# Editing a minibinder against a bacterial thioredoxin domain

The target is a bacterial thioredoxin domain: MLTLETPQQLAEALAQHPGLLLLIGGKDCGVCQVLKPKIASLLVTEFPAMTLAYIDCQASGEVLCGQIGVFSLPVVRVFFHGDSFGELTRVFSMADIKNLLERPYSLCFN

The starting minibinder is: SAELEERLRIAYRLHRKMEKVSGGSIEPKMLRRLNKLFLELARSGRITERQKDQFIKLVRNIAKDQSPEVQELAREIIELIR

Modelled complex:
Amino acid sequence: MLTLETPQQLAEALAQHPGLLLLIGGKDCGVCQVLKPKIASLLVTEFPAMTLAYIDCQASGEVLCGQIGVFSLPVVRVFFHGDSFGELTRVFSMADIKNLLERPYSLCFN
Amino acid sequence: SAELEERLRIAYRLHRKMEKVSGGSIEPKMLRRLNKLFLELARSGRITERQKDQFIKLVRNIAKDQSPEVQELAREIIELIR
């Protein structure tokens, strides 16, 4: 899991990893802290080519969250080859994340 | 359909090869448009005739003025989508 603090770190992660799931959360966001380990497990077991990146809007990533326009939590953004493909905001399930990934992941990596 | 998904998967790999073979000569904006179209088609699992025409036009435009090697890969990609 990558923890990102700056726009340069985000740009580098997008360039280096063909599949990237960006979790945007916060240390004081209970839902975000529950999602983080569940997403990590989902990627390791079912989507191993995806890299998990995390931004903590309530800690080291506060400035970055403002720069990328995130003002409510949680947010999941999905990228393939550096291109934004999908976003889930505030209220979503692990099934929603899986459905977002499944077909584009197969295209790119299977 | 499973046949479409297989065709898209093969075409996608040729698209990545075409980018590599081009050595950076293809305009990045065109490559981003093509990659996004591939991902949209994969997510929906279907392709309309309008989307086929859009896809073919974009691939031809990308290959315009490119090396014979890039143009051959573009032809293969188009045949998989038809």
């Amino acid at each position: 899991m990558l923890t990102l603090e700056t726009p340069q770190q985000l740009a580098e992660a997008l360039a280096q990893h063909p599949g990237l799931l960006l979790l945007i959360g916060g240390k004081d966001c209970g839902v975000c802290q529950v999602l983080k380990p569940k997403i990590a497990s989902l990627l390791v077991t079912e989507f191993p080519a995806m890299t998990l990146a995390y931004i903590d809007c309530q800690a080291s990533g506060e400035v970055l969250c403002g720069q990328i326009g995130v003002f409510s939590l949680p947010v999941v953004r999905v990228f393939f080859h550096g291109d934004s493909f999908g976003e889930l905001t505030r209220v979503f399930s692990m099934a929603d994340i899986k459905n977002l990934l499944e077909r584009p992941y197969s295209l790119c990596f299977n | 359909s499973a046949e479409l998904e297989e065709r898209l998967r093969i075409a996608y790999r040729l698209h990545r090869k075409m980018e590599k073979v081009s050595g950076g000569s293809i305009e990045p904006k065109m490559l981003r448009r093509l990659n996004k179209l591939f991902l949209e088609l994969a997510r929906s699992g279907r392709i309309t005739e309008r989307q086929k025409d859009q896809f073919i036009k974009l691939v031809r435009n990308i290959a315009k003025d490119q090396s014979p090697e890039v143009q051959e890969l573009a032809r293969e990609i188009i045949e998989l989508i038809r």

All structures and binding effects described here are computed predictions, not measurements.

## A42T

The first variant replaces Ala42, in the binder's second helix, with threonine, and is predicted to bind more weakly than the starting design. Ala42 rests against the target's Leu107. Threonine adds a branch and a hydroxyl group, which may fit poorly against that leucine, though the variant has no reliable bound structure to check this against. Alanine stays.

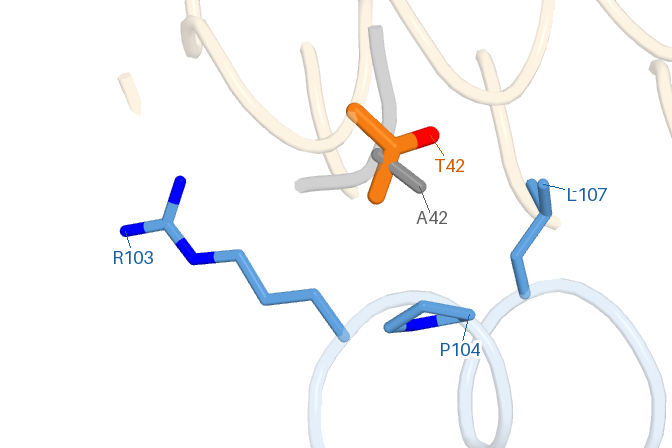
A42T, with the old side chain in gray, the new one in orange, and target residues Arg103, Pro104 and Leu107 in blue. In every panel, a dashed line is a polar contact in that particular model; the text goes by what most predictions agree on, which may be fewer bonds.

## R16L

Swapping Arg16 for leucine in the binder's first helix is predicted to weaken binding. The arginine lies against the target's His81 and forms a hydrogen bond with it. A leucine side chain cannot make that bond, which may matter in this otherwise unchanged sequence. The variant's placement on the target is uncertain, and the starting design remains the best so far.

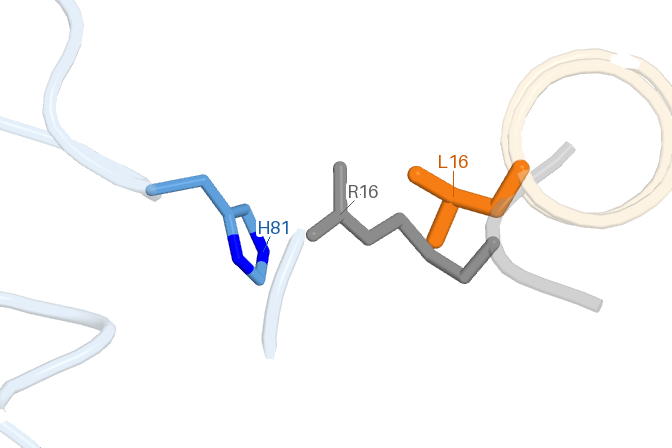
R16L beside the target's His81.

## R16L, K36I, L41V and R43Q

This variant combines R16L with K36I, L41V and R43Q in the second helix, and is predicted to bind much more tightly. Leu16 loses the hydrogen bond to the target's His81 but still leans on that residue. Ile36 brushes the target's Asp83 and Ser84, where Lys36 had no lasting contact. Binder position 41 makes no consistent contact as either leucine or valine.

Gln43 keeps the arginine's contact with the target's Phe85 and its backbone hydrogen bond to Arg103, and also reaches Pro104. Removing a positive charge near the target's Arg103 could help, but no single edit can be given the credit. Since R16L was unfavorable alone, the other edits seem to either outweigh its cost or change its effect. All four are carried forward.

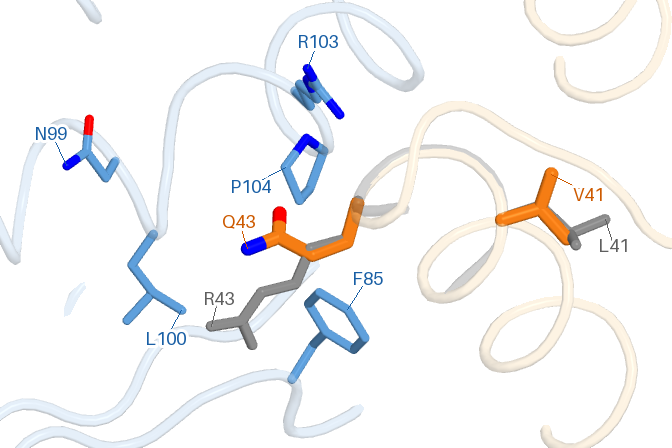
R43Q and L41V, shown with target residues Phe85, Asn99, Leu100, Arg103 and Pro104.

## L39W

Tryptophan in place of the second helix's Leu39 is predicted to weaken binding sharply compared with the new best design so far. Leu39 nestles among the target's Phe80, Phe85 and Pro104, a hydrophobic patch where strands meet a helix. No dependable binding arrangement emerges with tryptophan, suggesting that the patch needs a particular shape as well as a nonpolar partner. The edit is dropped.

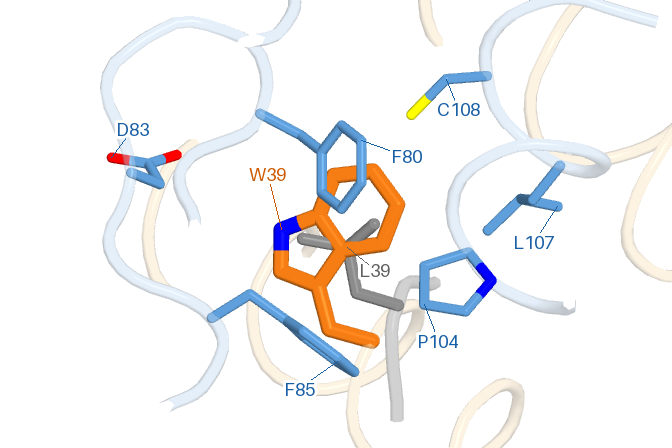
L39W among target residues including Phe80, Phe85 and Pro104.

## L16F, N35E, L39Y and Q43I

With L16F in the first helix and N35E, L39Y and Q43I in the second, the binder is predicted to bind far more weakly. All four original residues touch the target: Leu16 at His81, Asn35 through hydrogen bonds to Asp83 and the Phe80 backbone, and Leu39 and Gln43 around Phe85 and Pro104. The new contacts are uncertain and the effects cannot be separated. None of the edits is kept.

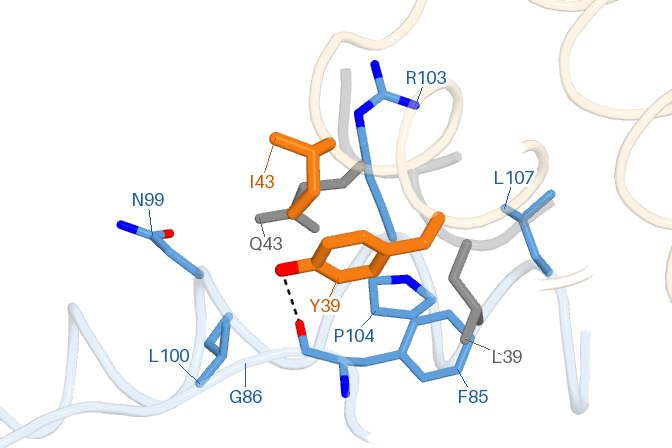
L39Y and Q43I, with target residues including Phe85, Arg103, Pro104 and Leu107.

## N35E

On its own, N35E is predicted to weaken binding greatly. From the second helix, the binder's Asn35 hydrogen bonds to the target's Asp83 and to the backbone of Phe80. Glutamate is longer, lacks the amide's hydrogen bond donor, and would bring a negative charge toward Asp83. Any of these could explain why the variant finds no clear position on the target, and it is set aside.

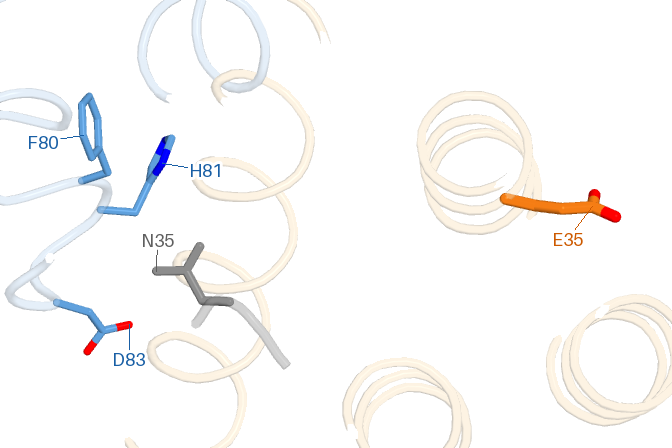
N35E laid onto the earlier design's pose, near target residues Phe80, His81 and Asp83.

## N35Y

A variant with tyrosine at the same position is also predicted to bind much more weakly, and is discarded. Its bound structure is unresolved, but tyrosine is neutral, so charge repulsion cannot explain both results. More likely, asparagine's short amide has the right reach for the target's Asp83 and Phe80 backbone, and neither larger residue reproduces it.

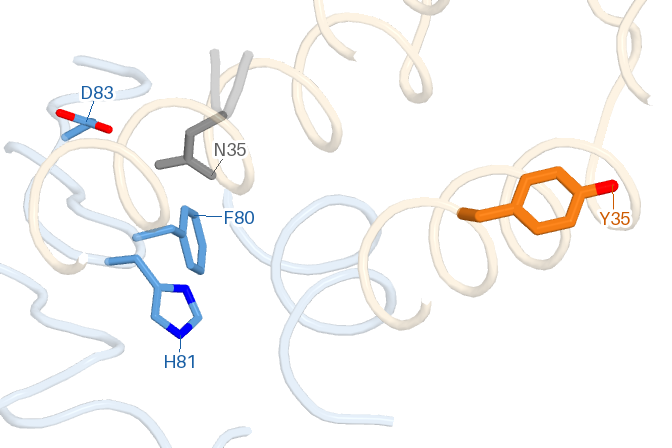
N35Y superimposed on the earlier design's pose, with the target's Phe80, His81 and Asp83.

## R9V

Changing Arg9 to valine in the binder's first helix is predicted to weaken binding substantially. Arg9 lies along the target's Leu107 and Asn110, a reminder that arginine offers a long packing surface as well as a charge. Valine is probably too short to cover the same ground, although its contacts cannot be assigned reliably. Arg9 is retained.

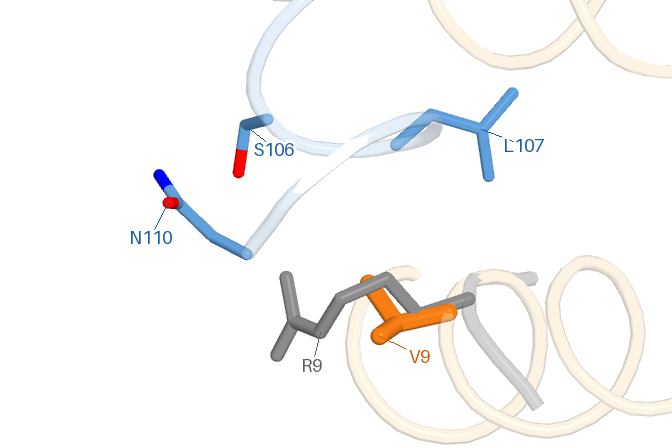
R9V next to target residues Ser106, Leu107 and Asn110.

## L39V

The L39V variant is predicted to bind far more weakly, so Leu39 stays in the second helix. Valine is still hydrophobic, but it is shorter and less suited to helices, and may fall short of the target's Phe80, Phe85 and Pro104. As with tryptophan, no convincing complex forms. Losses with both a larger and a smaller residue point to a close fit around leucine.

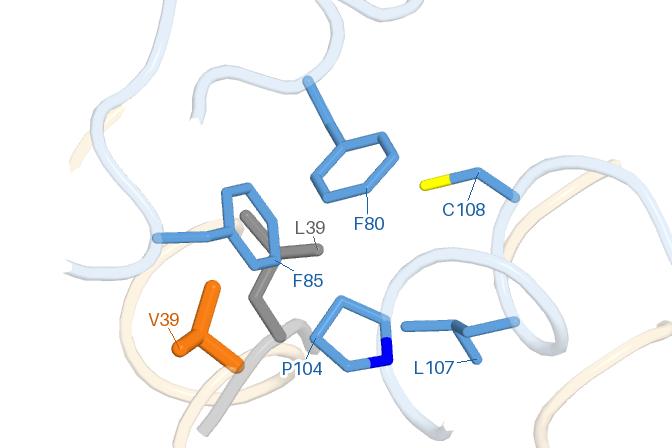
L39V with the target's Phe80, Phe85, Pro104, Leu107 and Cys108.

## E40M

Methionine in place of Glu40, in the binder's second helix, is predicted to weaken binding by a wide margin. Glu40 only grazes the target's Phe85, and the variant cannot be placed with confidence, so the contacts do not explain so large a loss. The edit is not kept.

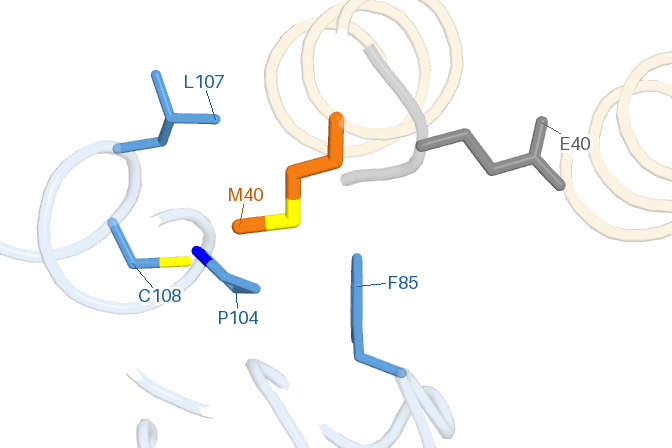
E40M, shown with target residues Phe85, Pro104, Leu107 and Cys108.

## A42H

With histidine at position 42, the binder is predicted to bind much more weakly. Alanine's methyl group meets the target's Leu107, whereas the histidine variant has no settled position. Both threonine and histidine are bigger and more polar than alanine, so this spot on the second helix appears to favor a small, nonpolar residue. Ala42 stays again.

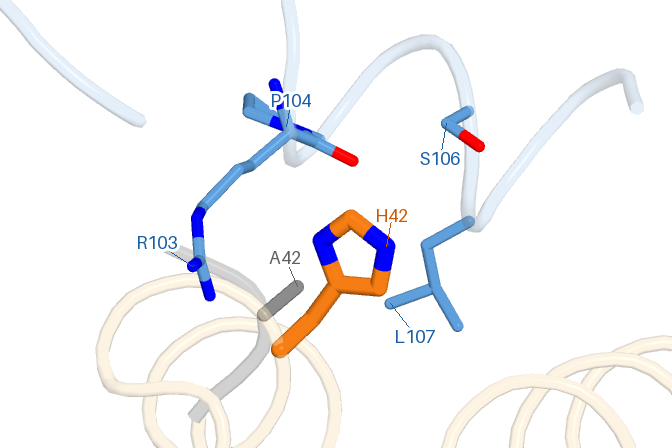
A42H near the target's Arg103, Pro104, Ser106 and Leu107.

## Y12R

Replacing the first helix's Tyr12 with arginine is predicted to weaken binding severely. The tyrosine hydrogen bonds to the target's His81 and presses against His81, Leu107 and Cys108. Arginine can donate hydrogen bonds too, but a flexible, charged chain is probably a poor substitute for a broad aromatic ring. The variant yields no trustworthy interface and is dropped.

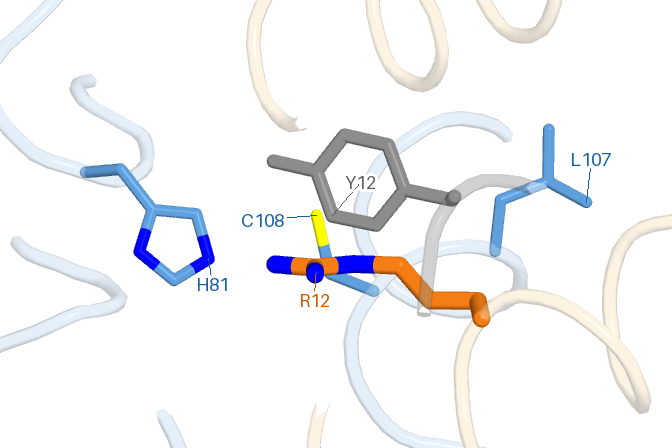
Y12R alongside target residues His81, Leu107 and Cys108.

## Y12E, R13L, F38L and Q43R

Combining Y12E and R13L in the first helix with F38L and Q43R in the second gives a variant predicted to bind far more weakly. It gives up the Tyr12 ring and replaces Arg13, which hydrogen bonds to the backbone of the target's Asn110. Binder Phe38 has only a glancing contact with the target's Leu107, and Q43R restores a starting residue. Losing the tyrosine is a plausible cause, given Y12R, but the new contacts are unclear and no edit is isolated. All four are discarded.

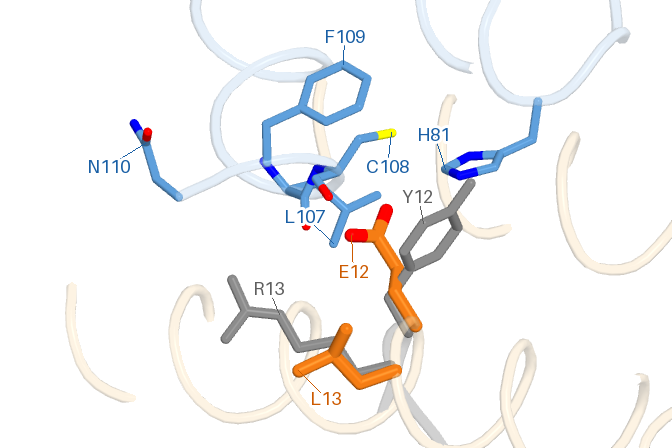
Y12E and R13L laid onto the earlier design's pose, with target residues His81, Leu107, Cys108, Phe109 and Asn110.

## E5R, L16R, N35E and L39V

Together, E5R, L16R, N35E and L39V are predicted to weaken binding greatly. In the first helix, Glu5 has no stable target contact, and L16R returns arginine to the position facing the target's His81. In the second, N35E and L39V each caused a large predicted loss alone, which may be enough to explain this one. No well-defined complex results, and the best design so far is unchanged.

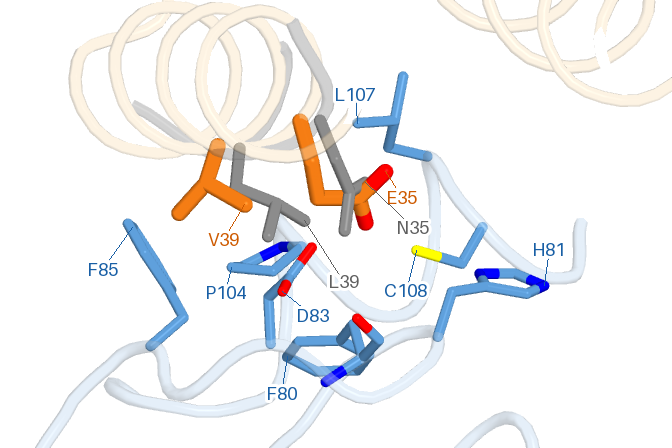
L39V and N35E overlaid on the earlier design's pose, with target residues including Phe80, Asp83, Phe85 and Pro104.

## R9K, L16I, L39M and E40D

The variant carrying R9K and L16I in the first helix and L39M and E40D in the second is predicted to bind much more weakly. Each edit preserves charge or hydrophobic character while changing shape. That could disturb Arg9's fit against the target's Leu107 and Asn110, Leu16's against His81, Leu39's in the hydrophobic patch, or Glu40's light touch on Phe85. With the new geometry uncertain, the cause stays open, and none is kept. Chemically conservative edits are not necessarily harmless at an interface.

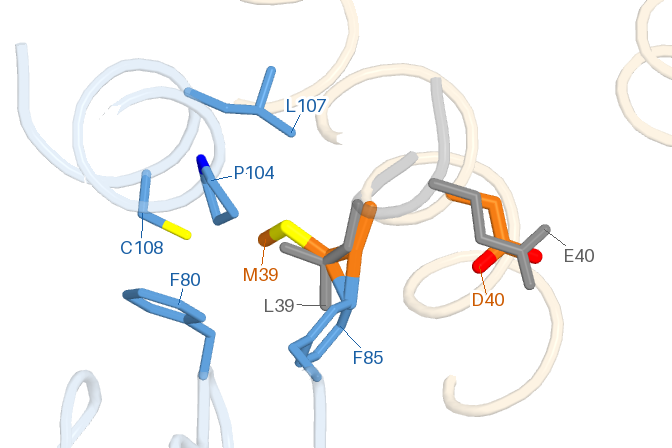
L39M and E40D with target residues Phe80, Phe85, Pro104, Leu107 and Cys108.

## S44A

Changing Ser44 to alanine, late in the binder's second helix, is predicted to strengthen binding. Both residues make the same backbone hydrogen bond to the target's Arg103, so the contacts do not account for the gain. Alanine favors helices more than serine does and may steady this part of the binder. The edit joins the best design so far.

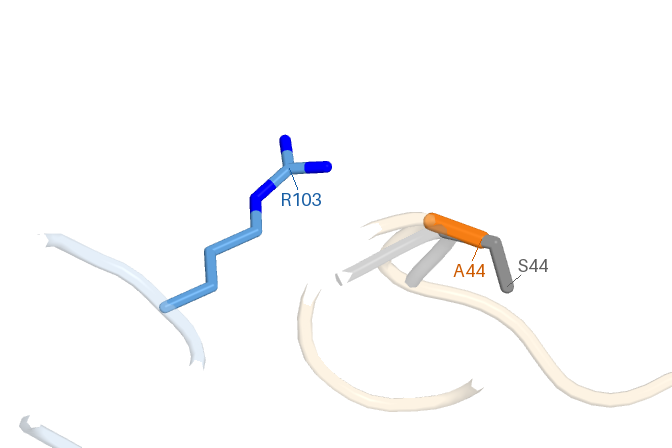
S44A beside the target's Arg103.

## I47M

With I47M added, in a binder loop, the design is predicted to bind more tightly still. Neither isoleucine nor methionine makes lasting contact with the target here. Elsewhere, however, the binder's Ile36 and Glu40 now settle against the target's Phe85. The flexible methionine may act indirectly, by adjusting how the second helix sits. This edit is kept.

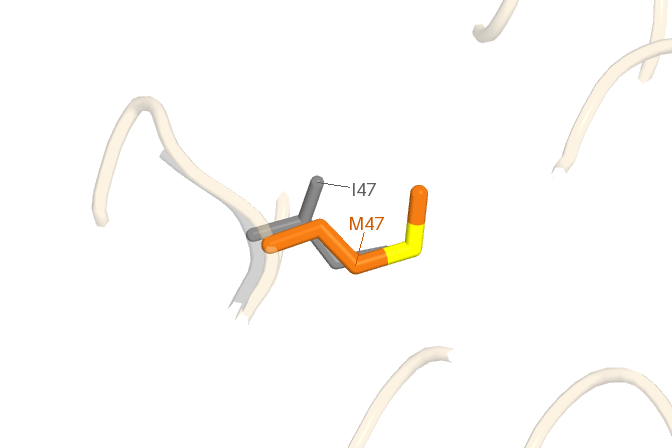
I47M, with no target residue close enough to be drawn.

## The final design

The best design overall carries R16L, K36I, L41V, R43Q, S44A and I47M. It is predicted to bind much more tightly than the starting design, with a confidently modelled interface.

Its sequence is: SAELEERLRIAYRLHLKMEKVSGGSIEPKMLRRLNILFLEVAQAGRMTERQKDQFIKLVRNIAKDQSPEVQELAREIIELIR

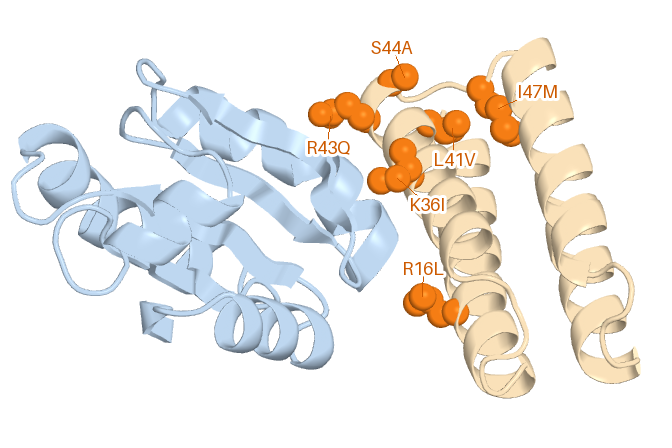
The whole final complex, with the target in pale blue, the binder in pale orange, and side chains that differ from the start as orange spheres.

## What this target wants from a binder

The predictions favor a closely fitted nonpolar center with hydrogen bonds around it. On the binder's second helix, that means leucine at 39 against the target's Phe80, Phe85 and Pro104, a small alanine at 42 against Leu107, and asparagine at 35 for Asp83 and the Phe80 backbone. Binder Ile36, Glu40 and Gln43 also surround the target's Phe85, while Gln43 and Ala44 make backbone hydrogen bonds to its Arg103.

On the first helix, the predictions favor an aromatic tyrosine at 12 across the target's His81, Leu107 and Cys108, and a long arginine at 9 along Leu107 and Asn110. Binder Arg13 and Leu16 complete this face, though the first was never edited alone and the second was favored only alongside other edits.

The computed results argue against resizing Leu39, enlarging Ala42 or Asn35, shortening Arg9, putting a charge in place of Tyr12, or trading Glu40 for methionine. They favor keeping the central contacts intact and making modest changes at the edge of the interface or just beyond it, such as alanine at 44 and methionine at 47.